Scientist: The target is a bacterial IS200/IS605 family transposase: MPHRSFSKIYLHITWHTKENRPLIDQKSLKSLQQLVRIRCEIEREVQFITFGGYQNYVHLAVKIPPTLNISKWIGEIKGYTSHELTTRTQTKQFSWQEGYGVVSFSSRDFNMIVNYVENQEEHHQSNNLFDNLEKITE

The starting nanobody, numbered sequentially along its chain, is: EVQLQASGGGLVQAGGSLRLSCAASRSSISNYMIGWYRQAPGKQRELVASIFGDGETFYPDSVKGRFAISRDNAENTVYLQMNSLKPEDTAVYYCNTGPGRPGDFWGQGTQVTVSS

Predicted structure:
């Protein structure tokens, strides 16, 4: 039974393709956006904010309940999306690298995070990357 | 499959006000985060207001205190009240639930022009 508590938890989540292979193009990014959004919308009390990606990795911004098992949930998203992409393409196995990065962010940074995630191609082309948002290992 | 349509733009003098509407159809907006974005010629589209289903709102510093987003779930509509308008606010304004829904796209938007 969840308690009636105040909770505002915003997460930026990132994960990479297997061996950082550049498997994400415009078509697969569109598919990933749909698939990830579906997983967020079916999860109780998770609120989708935005999703983006570029070549070999993706970013997800969400608002979550305190009861969410983050590692299990991310594992489910990664398994679902790799299965769906592999099935739909018929020609390639799309595979994710083990692991993920998670950083919380505050309301002060909300707009900056959304812009960063939604404009990934520009940030890479301008070499304007935020290290704390790209990190998946110590 | 929610569909969103922005309206309410126009020509206004600096210091003036406009109220934009984002009417939703085919689905309720009560569980979605809705964002207002703007895009000026030659610039990237930028998020200028967001509202969650519970009414929580977010704004960048460039518009904070001047813009107010609100939602009316009974009318399935989100509003953007824009006050103290500046020539820099001239842009096409769009409303959206974010990437990844079937049929989600930016649409035509609504033009806001602020003259000095």
């Amino acid at each position: 039974m969840p308690h009636r508590s105040f909770s505002k938890i915003y997460l930026h989540i990132t994960w990479h393709t297997k061996e950082n292979r550049p498997l994400i193009d415009q078509k697969s990014l569109k598919s990933l956006q749909q698939l990830v959004r579906i997983r967020c919308e079916i999860e109780r009390e998770v609120q989708f904010i935005t999703f983006g990606g570029y070549q070999n990795y993706v970013h997800l911004a969400v608002k979550i309940p305190p009861t969410l098992n983050i590692s299990k949930w991310i594992g489910e998203i990664k398994g679902y999306t790799s299965h769906e992409l592999t099935t739909r393409t018929q020609t390639k196995q799309f595979s994710w690298q083990e692991g993920y990065g998670v950083v919380s962010f505050s309301s002060r940074d909300f707009n900056m995070i959304v812009n960063y995630v939604e404009n990934q191609e520009e940030h890479h082309q301008s070499n304007n990357l935020f290290d704390n948002l790209e990190k998946i290992t110590e | 499959e929610v569909q969103l349509q922005a309206s309410g733009g126009g020509l206004v003098q600096a210091g003036g006000s406009l109220r934009l509407s984002c009417a939703a159809s085919r689905s309720s907006i009560s569980n979605y985060m809705i964002g207002w974005y703007r895009q000026a010629p030659g610039k990237q589209r930028e998020l200028v207001a967001s509202i969650f289903g519970d009414g929580e709102t977010f704004y960048p510093d460039s518009v904070k205190g001047r813009f107010a987003i609100s939602r009316d779930n009974a009318e399935n509509t989100v509003y953007l009240q824009m006050n103290s308008l500046k020539p820099e606010d001239t842009a096409v304004y769009y409303c959206n639930t974010g990437p990844g829904r079937p049929g989600d796209f930016w649409g035509q938007g609504t033009q806001v022009t602020v003259s000095s």

Colleague: All structures and binding outcomes here come from computation rather than measurement.

Scientist: What does P99Y do? This CDR3 proline rests against target Q33, F48 and T50, and its backbone hydrogen-bonds to target R37.

Colleague: The mutant ranks far worse than the start, with no reliable placement on the target. Tyrosine may be too bulky here, and it gives up the backbone restraint of proline.

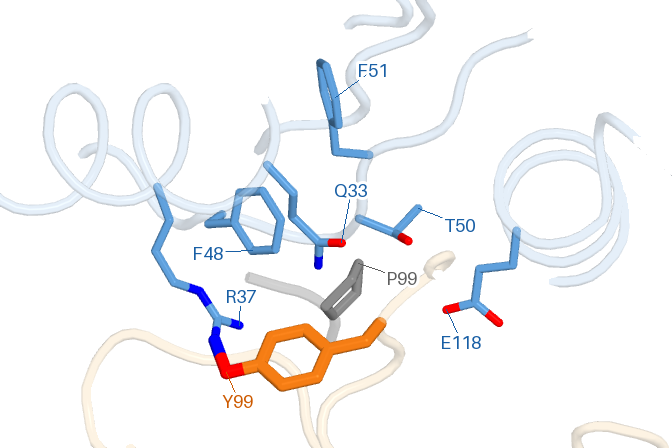
P99Y near target Q33, R37, F48 and T50, with the old side chain gray, the new one orange and the target's residues blue. Each close-up shows one of several predicted models, with close polar atoms joined by dashes; only those that persist from model to model count as bonds in the text.

Scientist: What about F58Y in CDR2, where phenylalanine lies against target Y10, S107 and F110?

Colleague: That ranks far worse than the start, and the binding mode becomes uncertain. Only a hydroxyl is added, so there may be no room at the ring's tip.

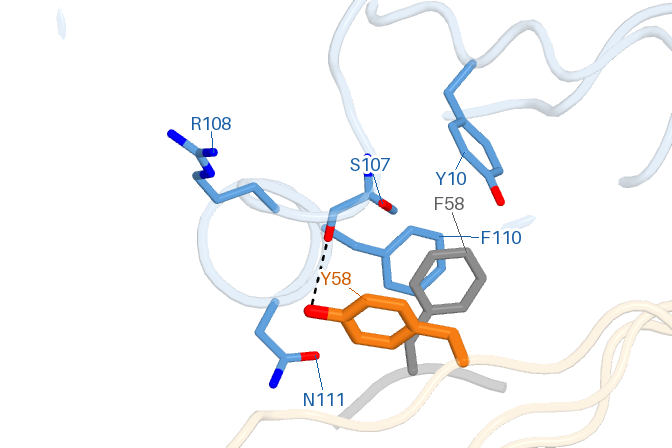
F58Y with target Y10, S107, F110 and N111.

Scientist: P102G replaces a CDR3 proline that only grazes target Q34. What happens?

Colleague: It ranks far better and becomes the running best. Glycine makes no lasting contact itself, but binder L47 now packs against target N111, binder S50 against target F110, and binder P99 against target F51. Binder E56 loses its packing with target K8. A freer loop probably lets the rest of the nanobody settle closer.

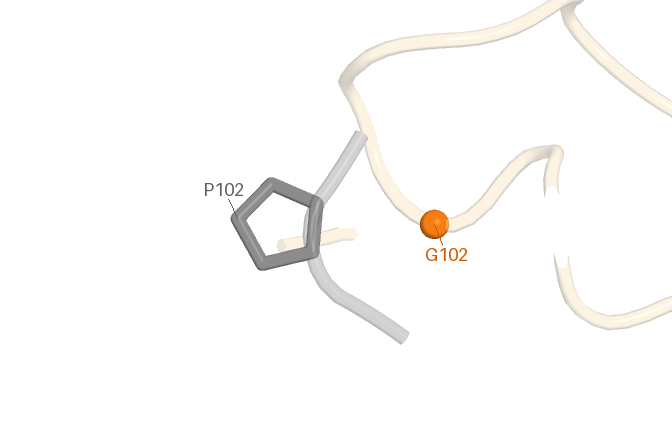
P102G, with the old binder laid onto the new pose and no target residue near enough to draw.

Scientist: With P102G in place, how does M33Q fare? The CDR1 methionine touches target I49 and F110.

Colleague: Far worse than the running best. Glutamine only skims target F48 and I49, and binder F52 loses its packing with target Y10. A polar amide seems poorly suited to this hydrophobic patch.

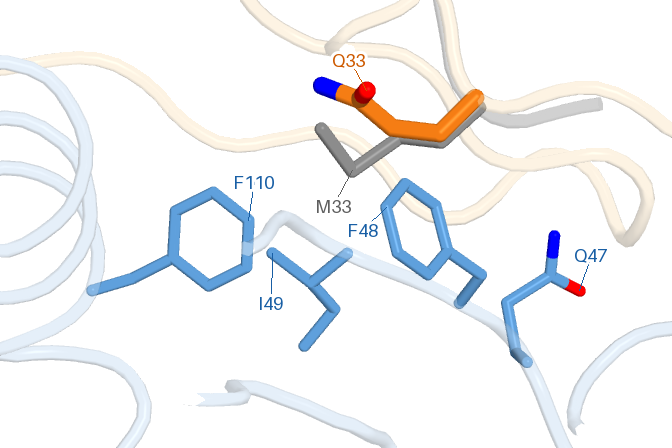
M33Q with target F48, I49 and F110.

Scientist: And Y32R, also in CDR1? The tyrosine lightly touches target R37 and E41.

Colleague: This mutant ranks far worse. Arginine forms a salt bridge with target E41 but also sits near the positive target R37. Binder R101 moves away from R37 and touches target I38, while binder E56 regains packing with target K8. Repulsion and the disturbance to CDR3 may outweigh the new bridge.

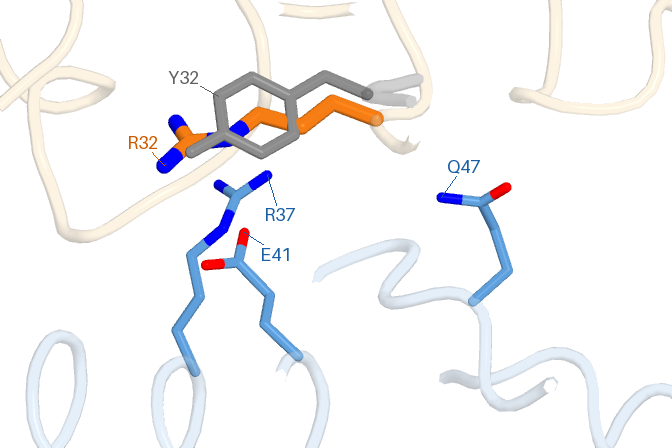
Y32R with target R37, E41 and Q47.

Scientist: Binder S50, in CDR2, sits against target F110. What comes of S50I?

Colleague: It ranks far worse, and the prediction finds no dependable arrangement. Isoleucine might seem a natural partner for an aromatic ring, but the gap probably fits only a small side chain.

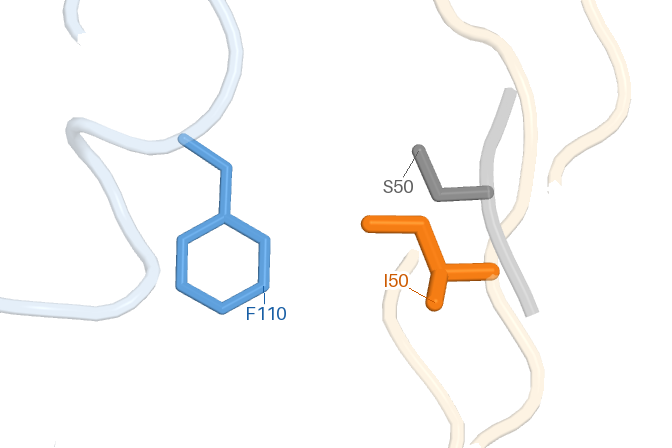
S50I with target F110.

Scientist: How about E56S? This CDR2 glutamate forms salt bridges with target K8 and K63 and hydrogen-bonds to target Y10.

Colleague: The ranking is far worse, with no trustworthy docking. Serine is short and neutral, so it presumably cannot replace a carboxylate that reaches both lysines.

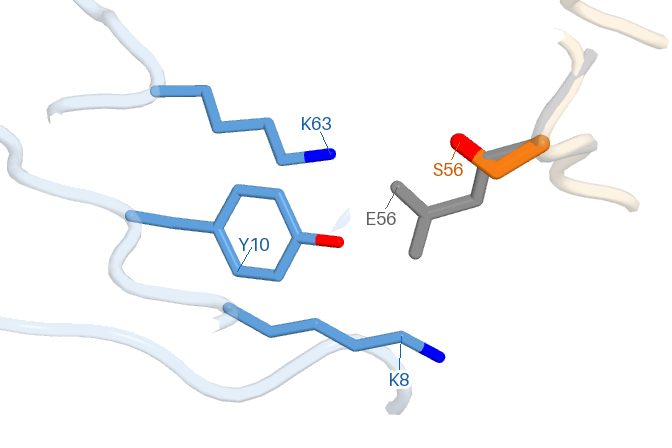
E56S laid onto the earlier design's pose, with target K8, Y10 and K63.

Scientist: F52L changes a CDR2 ring that contacts target Y10, Q47, I49, K63 and F110. Where does it land?

Colleague: It ranks better, making P102G/F52L the running best. Leucine keeps only target K63 and F110, and binder M33 loses target I49. However, binder D54 gains packing and a backbone hydrogen bond with target Q47, and binder E56 packs against target K8 again. The smaller hydrophobic side chain may let CDR2 draw closer.

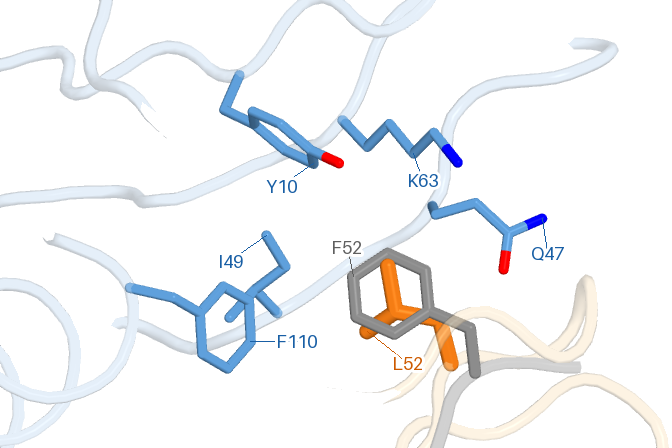
F52L with target Y10, Q47, I49, K63 and F110.

Scientist: On that background, binder M33 leans on target F110. What does M33F do?

Colleague: It ranks about level with the running best, so methionine stays. Phenylalanine contacts both target I49 and F110. Unlike glutamine, it keeps the site hydrophobic, which probably explains the tolerance, but the added contact brings no predicted gain.

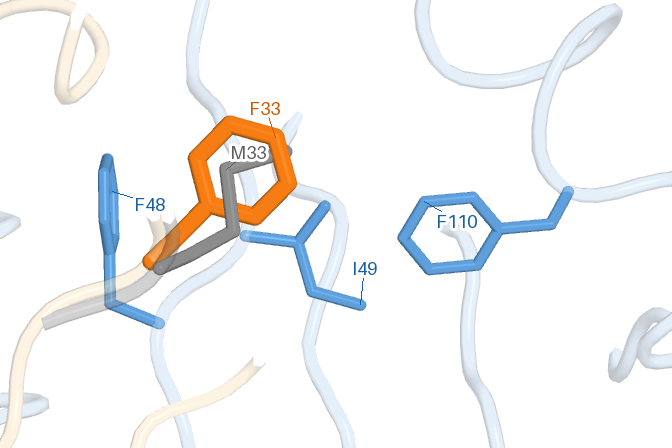
M33F with target F48, I49 and F110.

Scientist: What about Y59R, at a CDR2 tyrosine that just brushes target N111?

Colleague: The ranking hardly moves, and the substitution is not kept. Arginine brushes N111 just as lightly, suggesting that this side chain is peripheral.

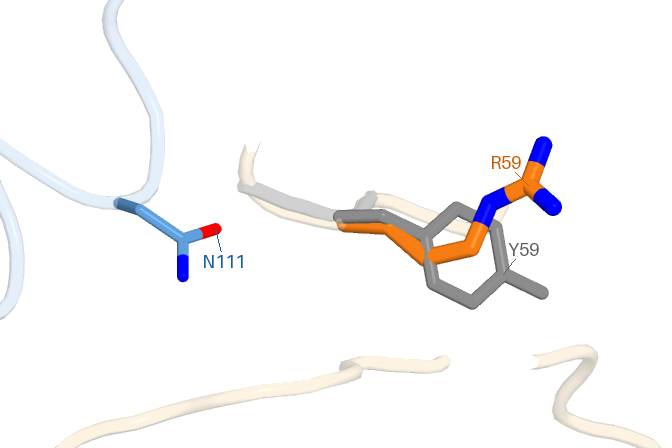
Y59R with target N111.

Scientist: And F58H, at the ring lying against target Y10, S107 and F110?

Colleague: It ranks about the same, so phenylalanine remains. Histidine keeps those contacts and adds a hydrogen bond to target Y10. Binder M33 regains target I49, while binder S50 and E56 lose packing with target F110 and Y10, respectively. Since this compact polar ring is tolerated, tyrosine's trouble was more likely length than polarity.

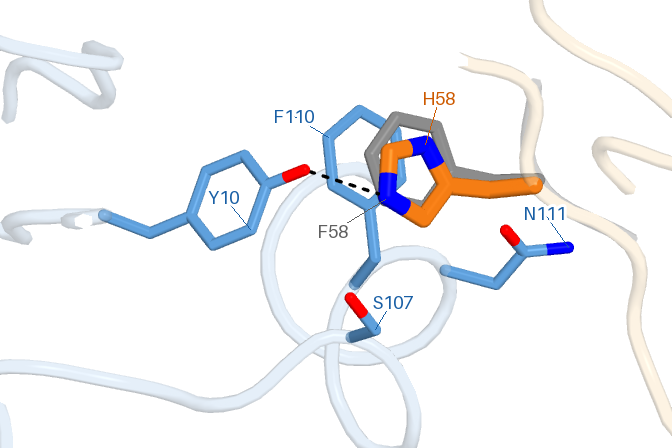
F58H with target Y10, S107, F110 and N111.

Scientist: Y32I replaces the tyrosine that grazes target R37 and E41. What is the result?

Colleague: There is no real change in rank, and tyrosine stays. Isoleucine grazes the same residues. Binder L52 picks up target I49 and binder D104 forms a salt bridge with target K30, but binder M33 loses target F110. The ring seems dispensable, which points to charge or reach as arginine's problem here.

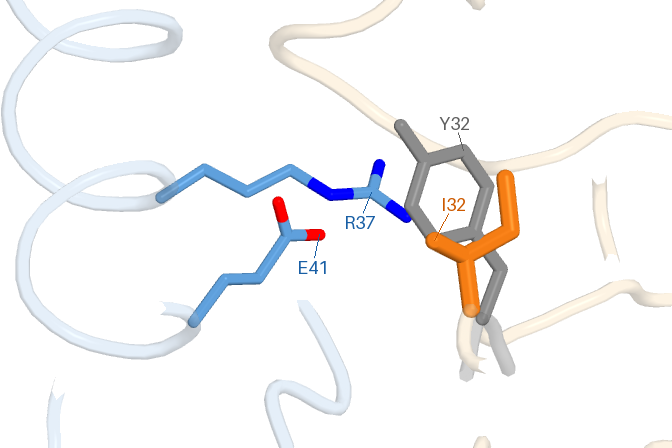
Y32I with target R37 and E41.

Scientist: Binder R101, in CDR3, lies against target R37 despite their like charges and forms a salt bridge with target E41. What does R101D do?

Colleague: It ranks worse. Aspartate touches target Q33 instead, forming no bridge to R37 and giving up the one to E41. Arginine's reach and pairing with E41 apparently count for more than relief from repulsion.

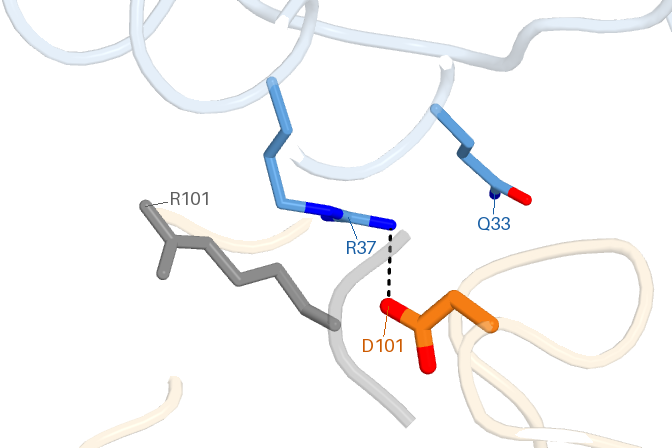
R101D, with the old binder laid onto the new pose, near target Q33 and R37.

Scientist: How does M33I compare, given methionine's contact with target F110?

Colleague: Far worse, and the nanobody shifts. Isoleucine touches target I49 instead of F110. CDR3 gains contacts with target F48, F51 and E118, but binder Q44 and L47 lose their hydrogen bonds to target E122 and N111, and binder L52 leaves target K63. Hydrophobicity alone seems insufficient: methionine and phenylalanine reach F110, whereas isoleucine and glutamine do not.

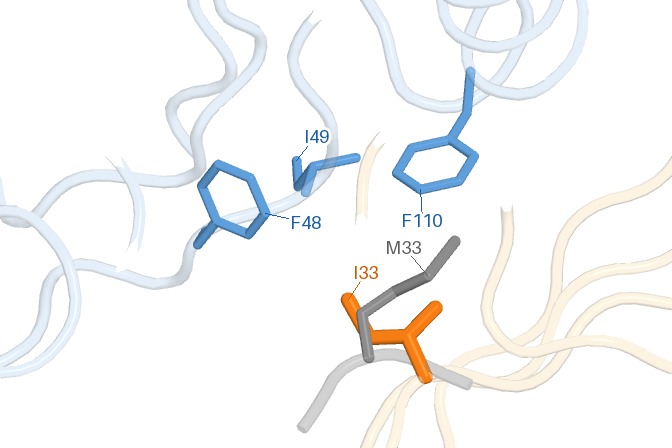
M33I with target F48, I49 and F110.

Scientist: What about E56R? The glutamate now packs against target K8 and Y10, alongside its lysine salt bridges and hydrogen bond to Y10.

Colleague: That mutant ranks far worse and cannot be placed with confidence. A positive charge would be repelled by target K8 and K63. Together with the serine result, this suggests the site needs an acid.

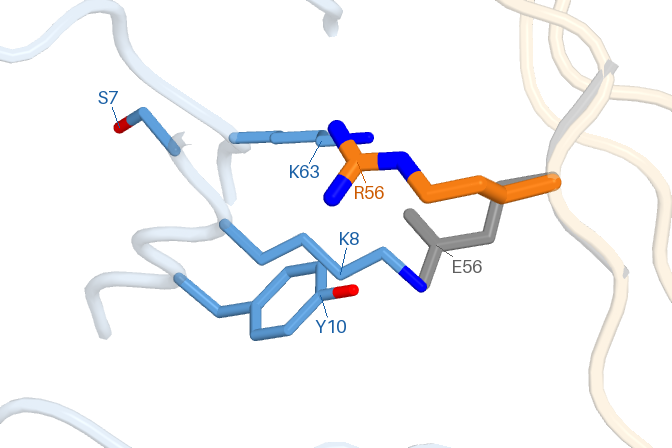
E56R laid onto the earlier design's pose, with target K8, Y10 and K63.

Scientist: Binder G98, in CDR3, hydrogen-bonds to target R37 through its backbone. What happens with G98E?

Colleague: It ranks far worse. Glutamate only skims target Q33 and R37, with no salt bridge, and the backbone bond is gone. Binder Y32, M33 and P99 gain contacts, but binder L47 loses its hydrogen bond to target N111, and binder L52 and E56 lose packing. Glycine probably allows a close approach that a side chain obstructs.

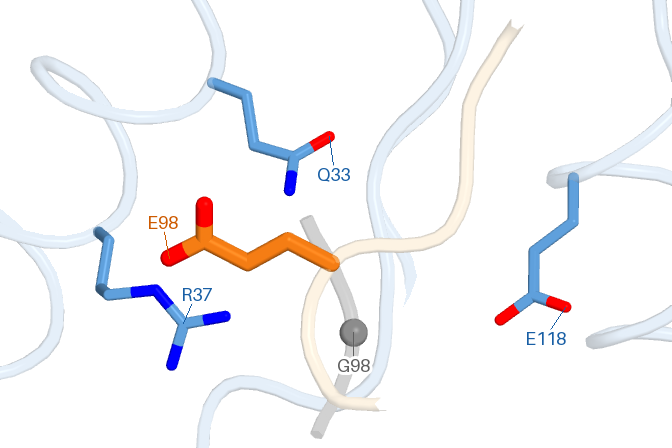
G98E with target Q33, R37 and E118.

Scientist: And Y59F, at the tyrosine lightly touching target N111?

Colleague: It ranks essentially even with the running best and is not carried forward. Phenylalanine makes the same faint contact. As with arginine, little seems to depend on this side chain.

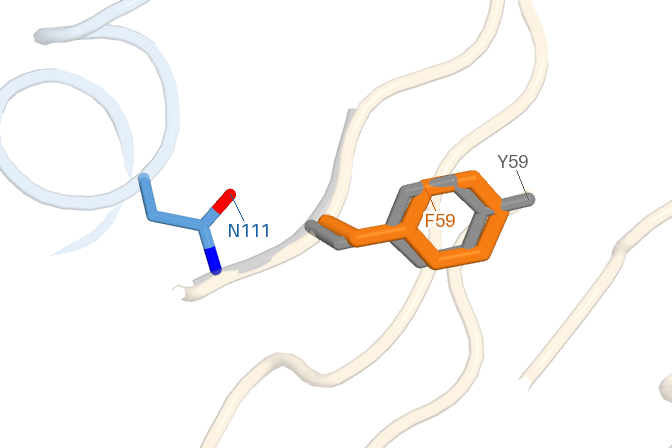
Y59F with target N111.

Scientist: G100N changes a CDR3 glycine that skims target Q33, Q34 and R37. How does it fare?

Colleague: This one ranks worse. Asparagine holds no stable contact, binder G98 and P99 lose their backbone hydrogen bonds to target R37, and binder P60 leaves target N111. New packing by binder Y32 and M33 does not appear to compensate. Glycine likely permits the turn that presents the neighboring backbone to R37.

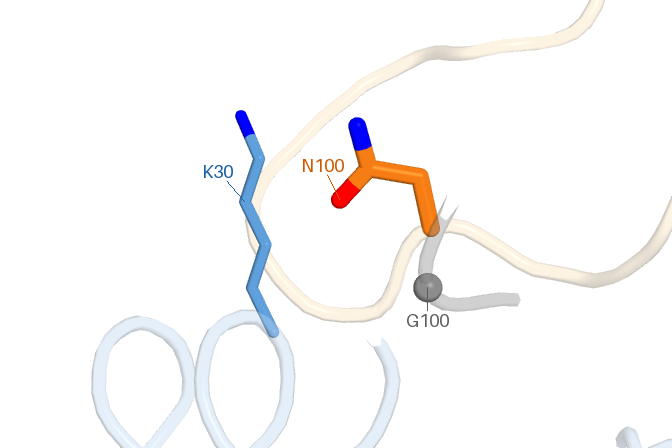
G100N, with the old binder laid onto the new pose, near target K30.

Scientist: Which design comes out best overall?

Colleague: F52L/P102G, which ranks far better than the start and has a confidently predicted interface: EVQLQASGGGLVQAGGSLRLSCAASRSSISNYMIGWYRQAPGKQRELVASILGDGETFYPDSVKGRFAISRDNAENTVYLQMNSLKPEDTAVYYCNTGPGRGGDFWGQGTQVTVSS

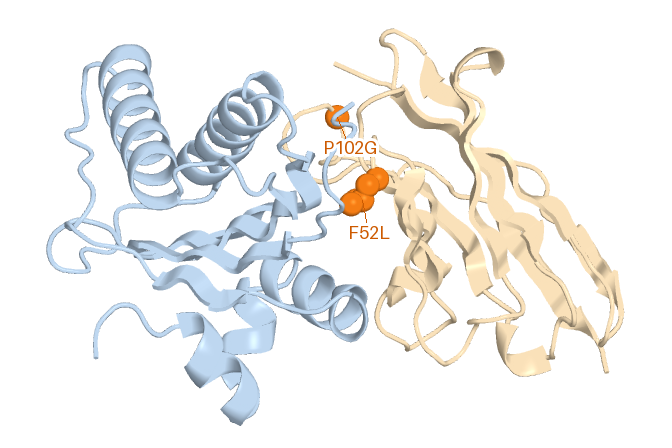
The whole final complex, with the target pale blue, the binder pale orange and the side chains changed by F52L/P102G as orange spheres.

Scientist: So what does this target want from a binder?

Colleague: Around target F110, the predictions favor a close fit: methionine or phenylalanine at binder 33, a small serine at 50, leucine over phenylalanine at 52, and phenylalanine or histidine at 58. They favor glutamate at binder 56 for target K8, Y10 and K63, with binder D54 also pairing with K63.

In CDR3, they favor glycines at 98, 100 and 102 and proline at 99, which appear to shape a loop whose backbone meets target R37, plus arginine at 101 for target E41. Framework residues Y37, Q44, L47 and P60 contact target N111, V114, E118 and E122, though no substitution tests them. Binder 59 tolerates both replacements tried, and 32 accepts isoleucine.

The predictions disfavor extra bulk at binder 50, 58 and 98 through 100, glutamine or isoleucine at 33, arginine at 32, and removing or reversing the charge at 56 or reversing it at 101.